Student: What is the target?

Tutor: A putative pilus chaperone from Pseudomonas, possibly just one domain of it.

Student: Here is the target sequence: MNLATRLYGACALAGLCALAPQAWAQALDIIPIAQALEAGQRTASFTLTNRADHETRVQVRSFQWRQANNQDELEPTQALLVSPPFASIAPGQSQTVRILLRQAPAAGEQAYRVIFDQLPDADPSKVALDFRLTVPVFASAPARAKADVQWHAAQENGQWYLLAHNAGQAHAQLANLTLATADGHKLKLSRPALPYLLAGQDGRWLITPSASGLQGGARLHLTTVGRGTAMDSWLTLDQGR

And the starting minibinder: MKYKKFRKKLKKLLKKFKKNDETYYDIDEDGYFFIEFEIHEGSKKAKKAISELFEKIMKILKKLKR

Predicted structure:
Amino acid sequence: MNLATRLYGACALAGLCALAPQAWAQALDIIPIAQALEAGQRTASFTLTNRADHETRVQVRSFQWRQANNQDELEPTQALLVSPPFASIAPGQSQTVRILLRQAPAAGEQAYRVIFDQLPDADPSKVALDFRLTVPVFASAPARAKADVQWHAAQENGQWYLLAHNAGQAHAQLANLTLATADGHKLKLSRPALPYLLAGQDGRWLITPSASGLQGGARLHLTTVGRGTAMDSWLTLDQGR
Amino acid sequence: MKYKKFRKKLKKLLKKFKKNDETYYDIDEDGYFFIEFEIHEGSKKAKKAISELFEKIMKILKKLKR
Repeated sequence: MNLATRLYGACALAGLCALAPQAWAQALDIIPIAQALEAGQRTASFTLTNRADHETRVQVRSFQWRQANNQDELEPTQALLVSPPFASIAPGQSQTVRILLRQAPAAGEQAYRVIFDQLPDADPSKVALDFRLTVPVFASAPARAKADVQWHAAQENGQWYLLAHNAGQAHAQLANLTLATADGHKLKLSRPALPYLLAGQDGRWLITPSASGLQGGARLHLTTVGRGTAMDSWLTLDQGR
Repeated sequence: MKYKKFRKKLKKLLKKFKKNDETYYDIDEDGYFFIEFEIHEGSKKAKKAISELFEKIMKILKKLKR
């Protein structure tokens, strides 16, 4: 649960004021929508533009980004500093937010998320729209660390899974991951495409078979388009091994 | 436009803009709206979709009456 939701929820629930209709003012445009710090680069910036017709207050926080057990985890960090951590942005105006990597990564790529939360207006009589934008930041110790995603499909406990392992030293982006039968029927995966697979991590999706079911030896068409993982290939389901 | 109708319009807009699980929203009866976008590297479609959503939300907001 984000900070803005907790702050607004507490104010609205605990001390409900007038319930008059209110205008929203809290939509931010962020440029760029991702950052990469190459070897030797310690700083970068974002430009936040307030597209609303009202002042917008924003909180900016940085998190260490890890993946475990097929899930993203965010942990507050002092390794990637943000400045300013809070800003008020007038209508139509912009605010620069700088990030600073305190120390170069010791080895491999480090992953972070920078979260931009707008804070609720101080006037509780106004309806508030809270936007949270969660932006990736990658920092690489050696020049041009690369992803190396290895795919297969296997049966575990009577169910079929699409499995991925990133054996590389950099993240992979899994854009538009699709899996289809030989006759072109798209299969559902237990969740939408995991947009990132961090270095050394595993991805695991339950495959929902067609009405006829899947069996060992069948061929599936795997397609993904993304930096470091573009693939258009065929996987063969394990025949019980 | 009264708040109840505004709330219905906003919900319809958000449903049309949800393309995958990258958008979460929560709307309560006291006028708190939360929308979260997870931004992905190199996603020109996501950037365009976010900008279009902002524009449509601003149009609806301008019709909201006090």

Where is the site?

Tutor: It includes the target's strand segments L28–I31 and A128–P136, with nearby loops. All structures and binding effects here are predictions; no binder has been made or tested.

Student: What does E38A/E41N/S43W do to the starting binder?

Tutor: It alters the second strand and the following loop. The start has no reliable placement on the target, so the old residues have no known partners. This design ranks lower and is also unplaced, leaving no contacts to explain why.

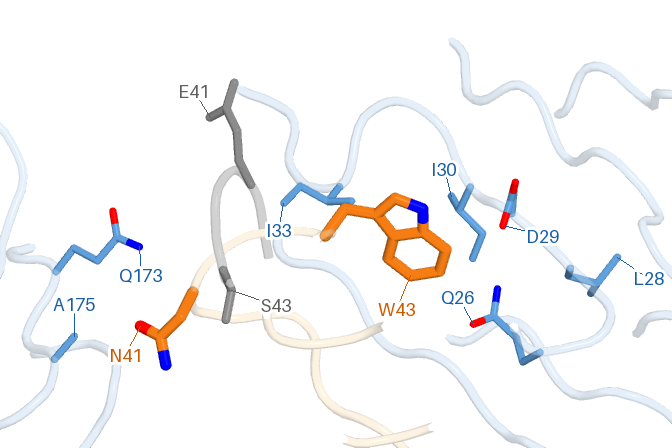
E41N/S43W near target I30, I33 and Q173, with the old binder overlaid on the new pose; old side chains are gray, new ones orange and target residues blue. Each close-up shows one of several predicted models, with close polar atoms joined by dashes; the text follows the consensus of the predictions, so the two can differ.

Student: And Y32F/E36Y/E38S, again from the start?

Tutor: All lie in the second strand, without established contacts. The result ranks lower. Removing a hydroxyl and two acids leaves the binding mode unresolved, and the cause unclear.

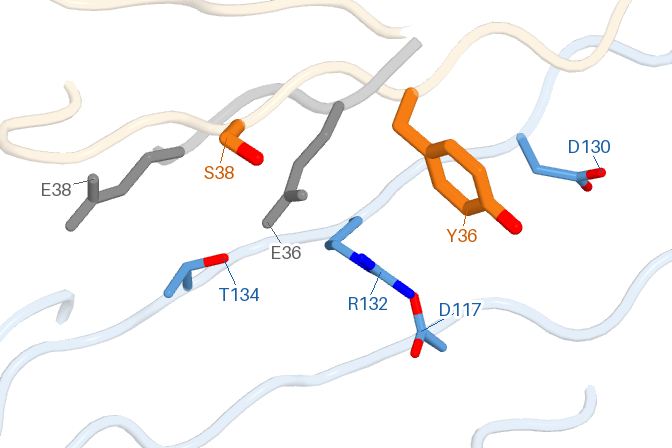
E36Y/E38S near target D130, R132 and T134, with the old binder overlaid.

Student: What about I35L/F54E?

Tutor: Binder I35 is in that strand and F54 in the second helix, neither with a known partner. It ranks lower, still without a dependable pose. Charging a hydrophobic position might disturb the binder's fold, but that is a guess.

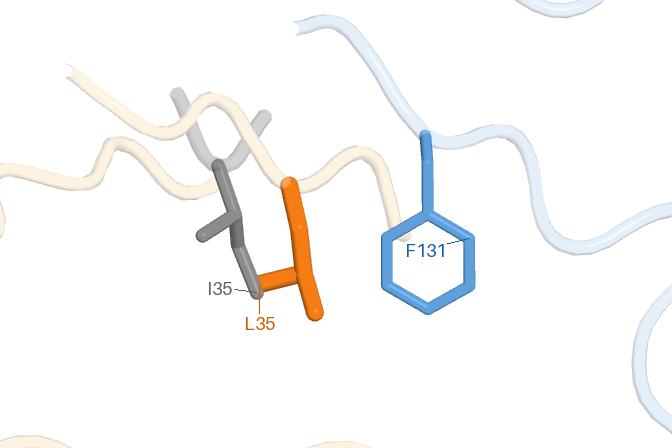
I35L beside target F131, with the old binder overlaid.

Student: How does D21V/G31Y/F33Y fare?

Tutor: These replace a loop acid and two strand residues, whose contacts are likewise unknown. The ranking is about level and the placement stays uncertain, so the start remains the current lead.

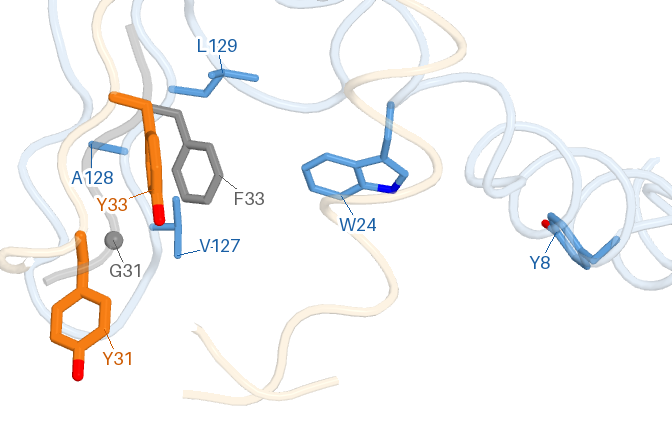
G31Y/F33Y near target W24, V127, A128 and L129.

Student: And Y32M/F34L?

Tutor: Two strand aromatics without assigned partners become more flexible hydrophobic residues. This ranks higher and becomes the current lead. A credible pose appears: binder M32 rests on target A128, and binder L34 on target D130 and R132. The binder's strand pairs backbone to backbone with the target's. Slimmer side chains may let the strands close up, though neither change is isolated.

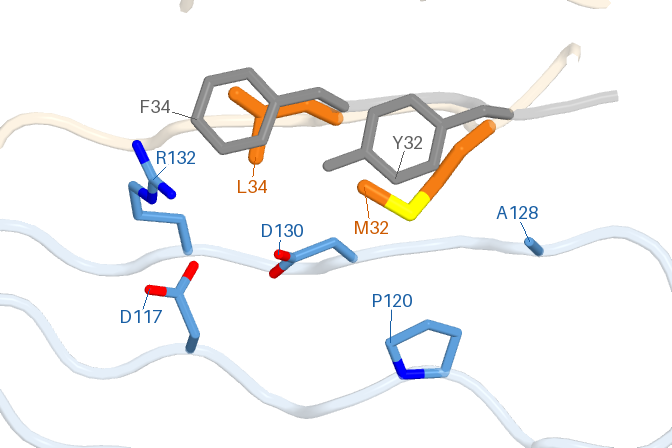
Y32M/F34L near target A128, D130 and R132, with the old binder overlaid.

Student: Building on that, what about M32E/E41T/M58R?

Tutor: Binder M32 touches target A128, and helix residue M58 touches target F131. The binder's loop residue E41 lies against target F138 and Y196, hydrogen-bonding to H171, Q173 and Y196. The design ranks far lower, with no trustworthy pose. An acid near target D130 and a charge against F131 are both plausible causes.

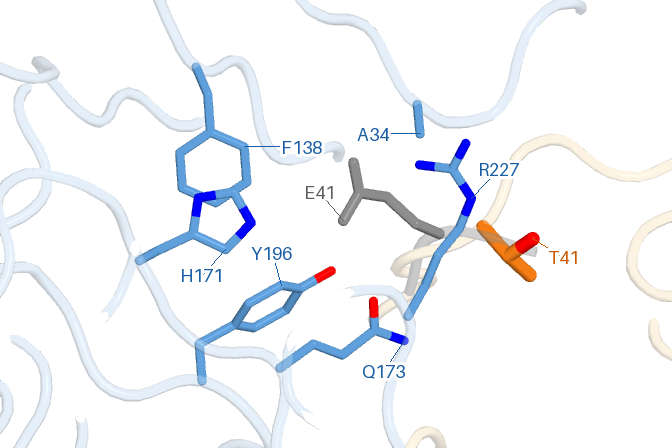
E41T among target F138, H171, Q173 and Y196.

Student: And E36L/E41R/I50S?

Tutor: Besides altering binder E41, this replaces strand residue E36, which leans on target R132 and hydrogen-bonds to T134, and helix residue I50, which grazes target Q26 and L133. It falls far lower, and the pose becomes uncertain. Leucine cannot make that side-chain hydrogen bond, and arginine reverses the loop residue's charge; either could matter.

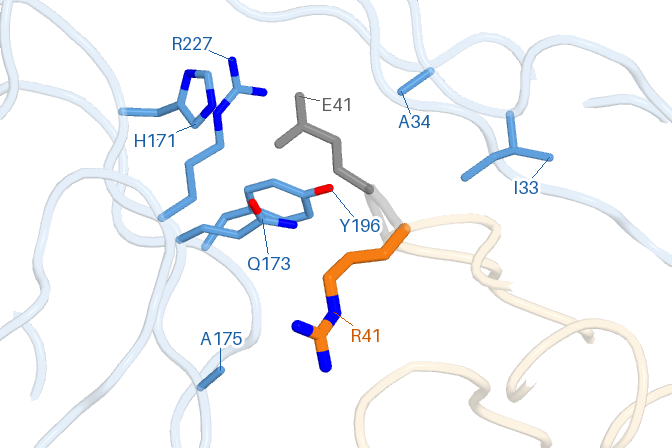
E41R near target H171, Q173 and Y196.

Student: What of M32V/E36D/E41T?

Tutor: These shorten the binder residues meeting target A128, R132/T134 and H171/Y196, respectively. Far lower is where it ranks, with no settled placement. Aspartate keeps the charge at binder position 36, so reach may matter, but the other changes could equally be responsible.

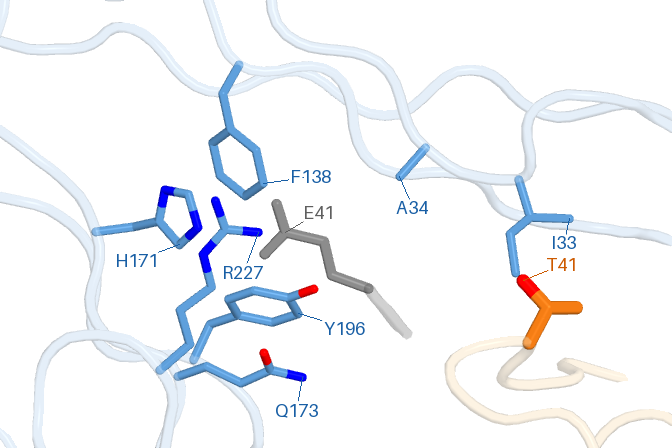
E41T near target H171, Q173 and Y196, with the variant overlaid on the earlier pose.

Student: How about F33Y/I35L/L61A?

Tutor: Binder F33 and I35 pair through their backbones with target A128, D130 and R132. Binder F33 and helix residue L61 cover target V127 and L129, while binder I35 meets target F131. This ranks far lower and loses the defined pose. Alanine probably leaves a hydrophobic gap, and leucine favors strands less than isoleucine does.

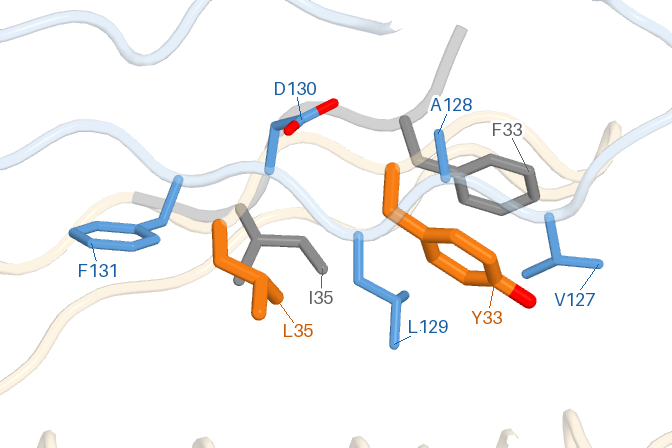
F33Y/I35L along target V127–F131.

Student: And Y3F/E41Q/R66K?

Tutor: Binder Y3, in the first helix, touches target V127, and E41 holds its hydrogen bonds. The binder's terminal R66 bonds to the backbone of target P124 and contacts S125. Conservative as the changes are, the design ranks lower, with its placement in doubt. Losing the loop's acid or arginine's hydrogen-bonding reach may contribute.

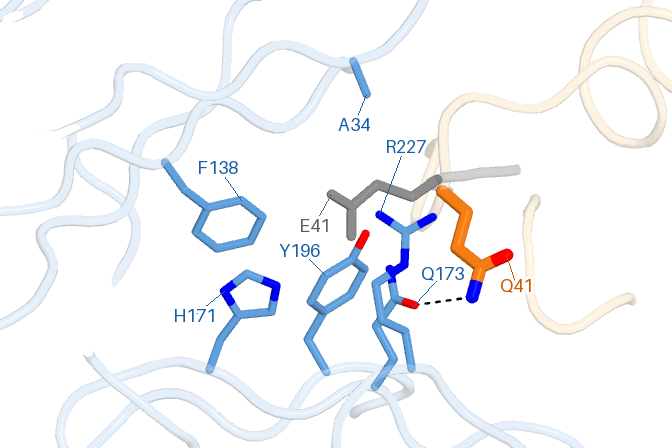
E41Q near target H171, Q173 and Y196.

Student: What happens with E36Y/F54N?

Tutor: Binder E36 engages target R132 and T134; binder F54 nestles against target A25, Q26, A27 and F131. The ranking drops far lower, and no pose is convincing. Asparagine probably suits that largely nonpolar patch poorly, while tyrosine removes an acid beside the target's arginine.

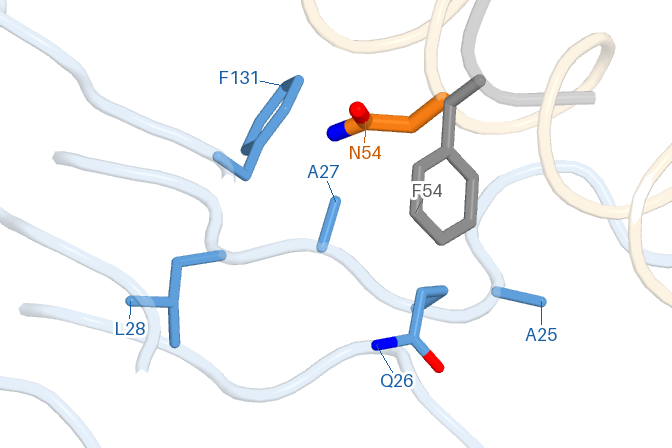
F54N near target A25, Q26, A27 and F131.

Student: And Y3F/I50K?

Tutor: Binder Y3 meets target V127, while binder I50 only brushes target Q26 and L133. It ranks far lower, without a reliable placement. Those light contacts hardly explain so large a drop. Perhaps I50 supports the binder's own core, which would also fit the design containing I50S.

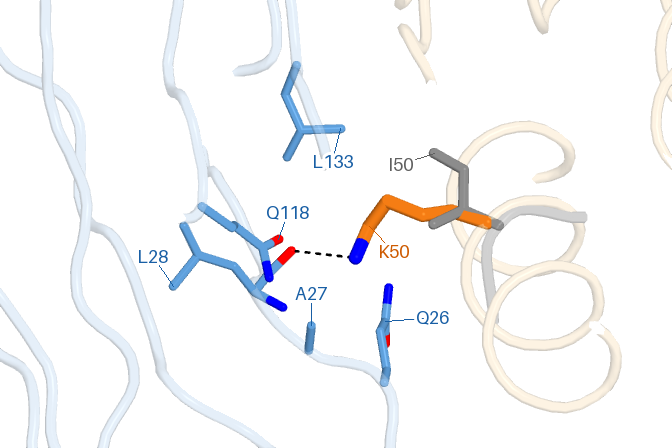
I50K near target Q26, L28 and L133.

Student: What about I57M/L61T?

Tutor: In the binder's second helix, I57 contacts target F131, and L61 contacts target V127 and L129. This one comes out lower, its pose unclear. Threonine, like alanine earlier, may be too small to cover that hydrophobic surface.

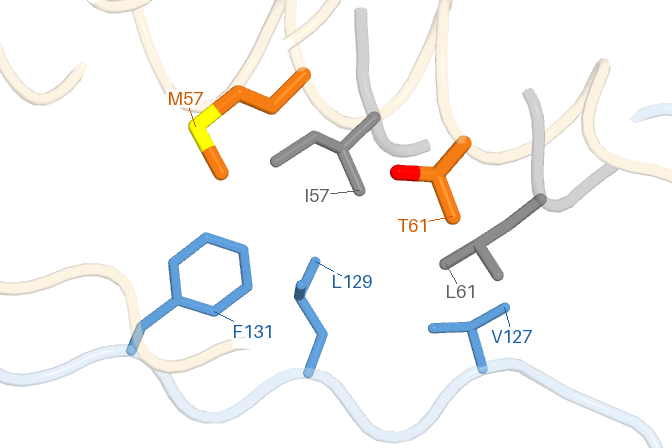
I57M/L61T near target V127, L129 and F131.

Student: And F6I/E55I/R66A?

Tutor: Binder F6, in the first helix, rests on target V127. Binder E55 skims target A23, and binder R66 holds target P124 and S125. It ranks lower and cannot be placed with confidence, so Y32M/F34L remains the current lead. Reduced packing around target V127 and a lost hydrogen bond are possible reasons.

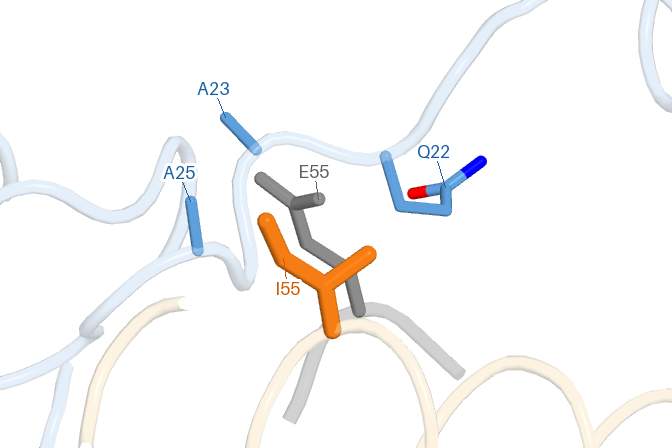
E55I near target Q22, A23 and A25.

Student: How does F33W/F54M/E55D do?

Tutor: Binder F33 covers target V127 and L129, F54 meets target A25–A27 and F131, and E55 just reaches target A23. The design ranks far higher and takes over as the current lead.

Binder W33 keeps the backbone pairing and the contact with target L129, M54 sits against target A27 and F131, and D55 has no lasting partner. Binder I35 now reaches target L129, and binder K47 reaches target I33. Meanwhile binder L61 leaves target V127, and binder E41 gives up its hydrogen bonds, simply resting on target Q173. A larger ring combined with a flexible methionine may fit the hydrophobic face better, but no change can take the credit alone.

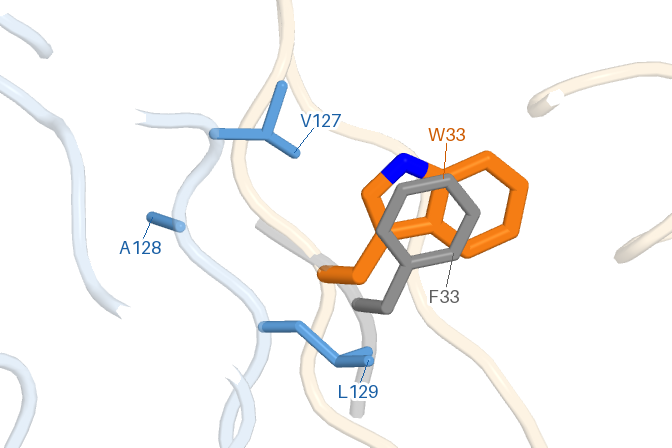
F33W near target V127, A128 and L129, with the old binder overlaid.

Student: From there, what about M32R/E41D/E52D?

Tutor: Binder M32 touches target A128, binder E41 touches target Q173, and the binder's helix residue E52 has no steady partner. It ranks higher, becoming the current lead.

Binder R32 lies against target P120 and A128 and forms a salt bridge with D130. Binder D41 only grazes target I33, Q173 and Y196, and D52 stays free. Binder E36 gains a salt bridge with target R132, and binder I57 reaches target L129, while binder E38 and H40 lose packing against target R113 and Y196, respectively. The matched charges probably help: arginine keeps methionine's long reach and complements an acid that glutamate would repel.

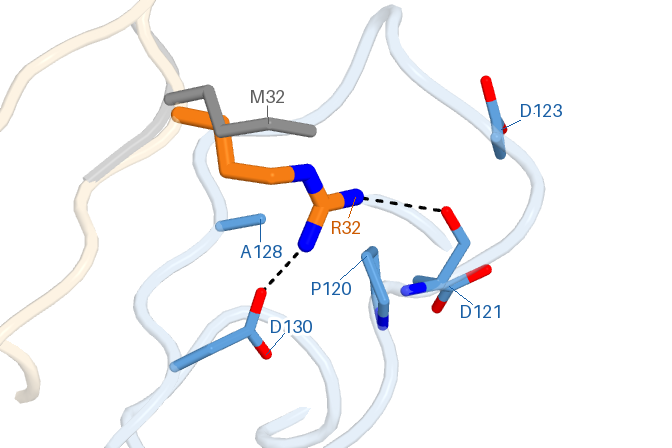
M32R near target P120, A128 and D130, with the old binder overlaid.

Student: Which design is best overall?

Tutor: That one, which ranks far higher than the start and has a confidently predicted interface. It carries M32R (originally Y32), F33W, F34L, E41D, E52D, F54M and E55D.

Its sequence is: MKYKKFRKKLKKLLKKFKKNDETYYDIDEDGRWLIEFEIHDGSKKAKKAISDLMDKIMKILKKLKR

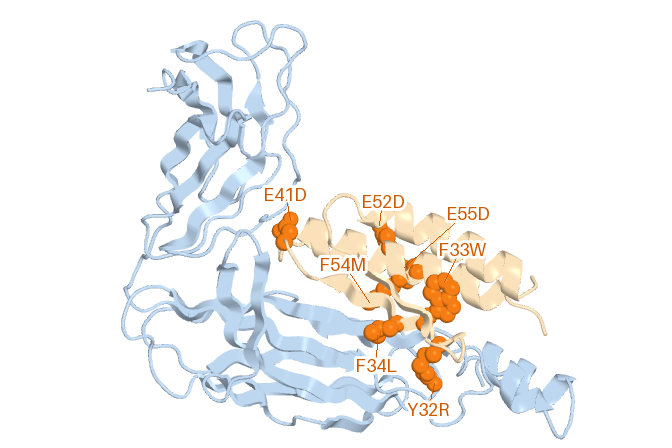
The final complex, with the target pale blue, the binder pale orange and side chains differing from the start as orange spheres.

Student: So what does this target want from a binder?

Tutor: The predictions favor a strand that pairs with target A128–T134, here through the backbones of binder W33, I35, F37 and I39. Their hydrophobic side chains cover target L129, F131, L133 and V135. Binder M54 and I57 add nonpolar packing on target F131, with M58 and L61 against target A25.

On the strand's other face, they favor a long, positive side chain at binder position 32 for target D130, leucine at 34, and glutamate at 36 for target R132 and T134. Binder K47 pairs with target D29, and binder H40's backbone bonds to target Q173 and Y196. Binder E38 remains close to the like charge of target D72, a possible weak spot.

They lean against an acid or a short side chain at binder position 32, leucine at 35, replacing the glutamate at 36, losing the acid at 41, polar residues at 50, 54 or 58, and small ones at 61. These changes always come in combination, so each warning is an inference.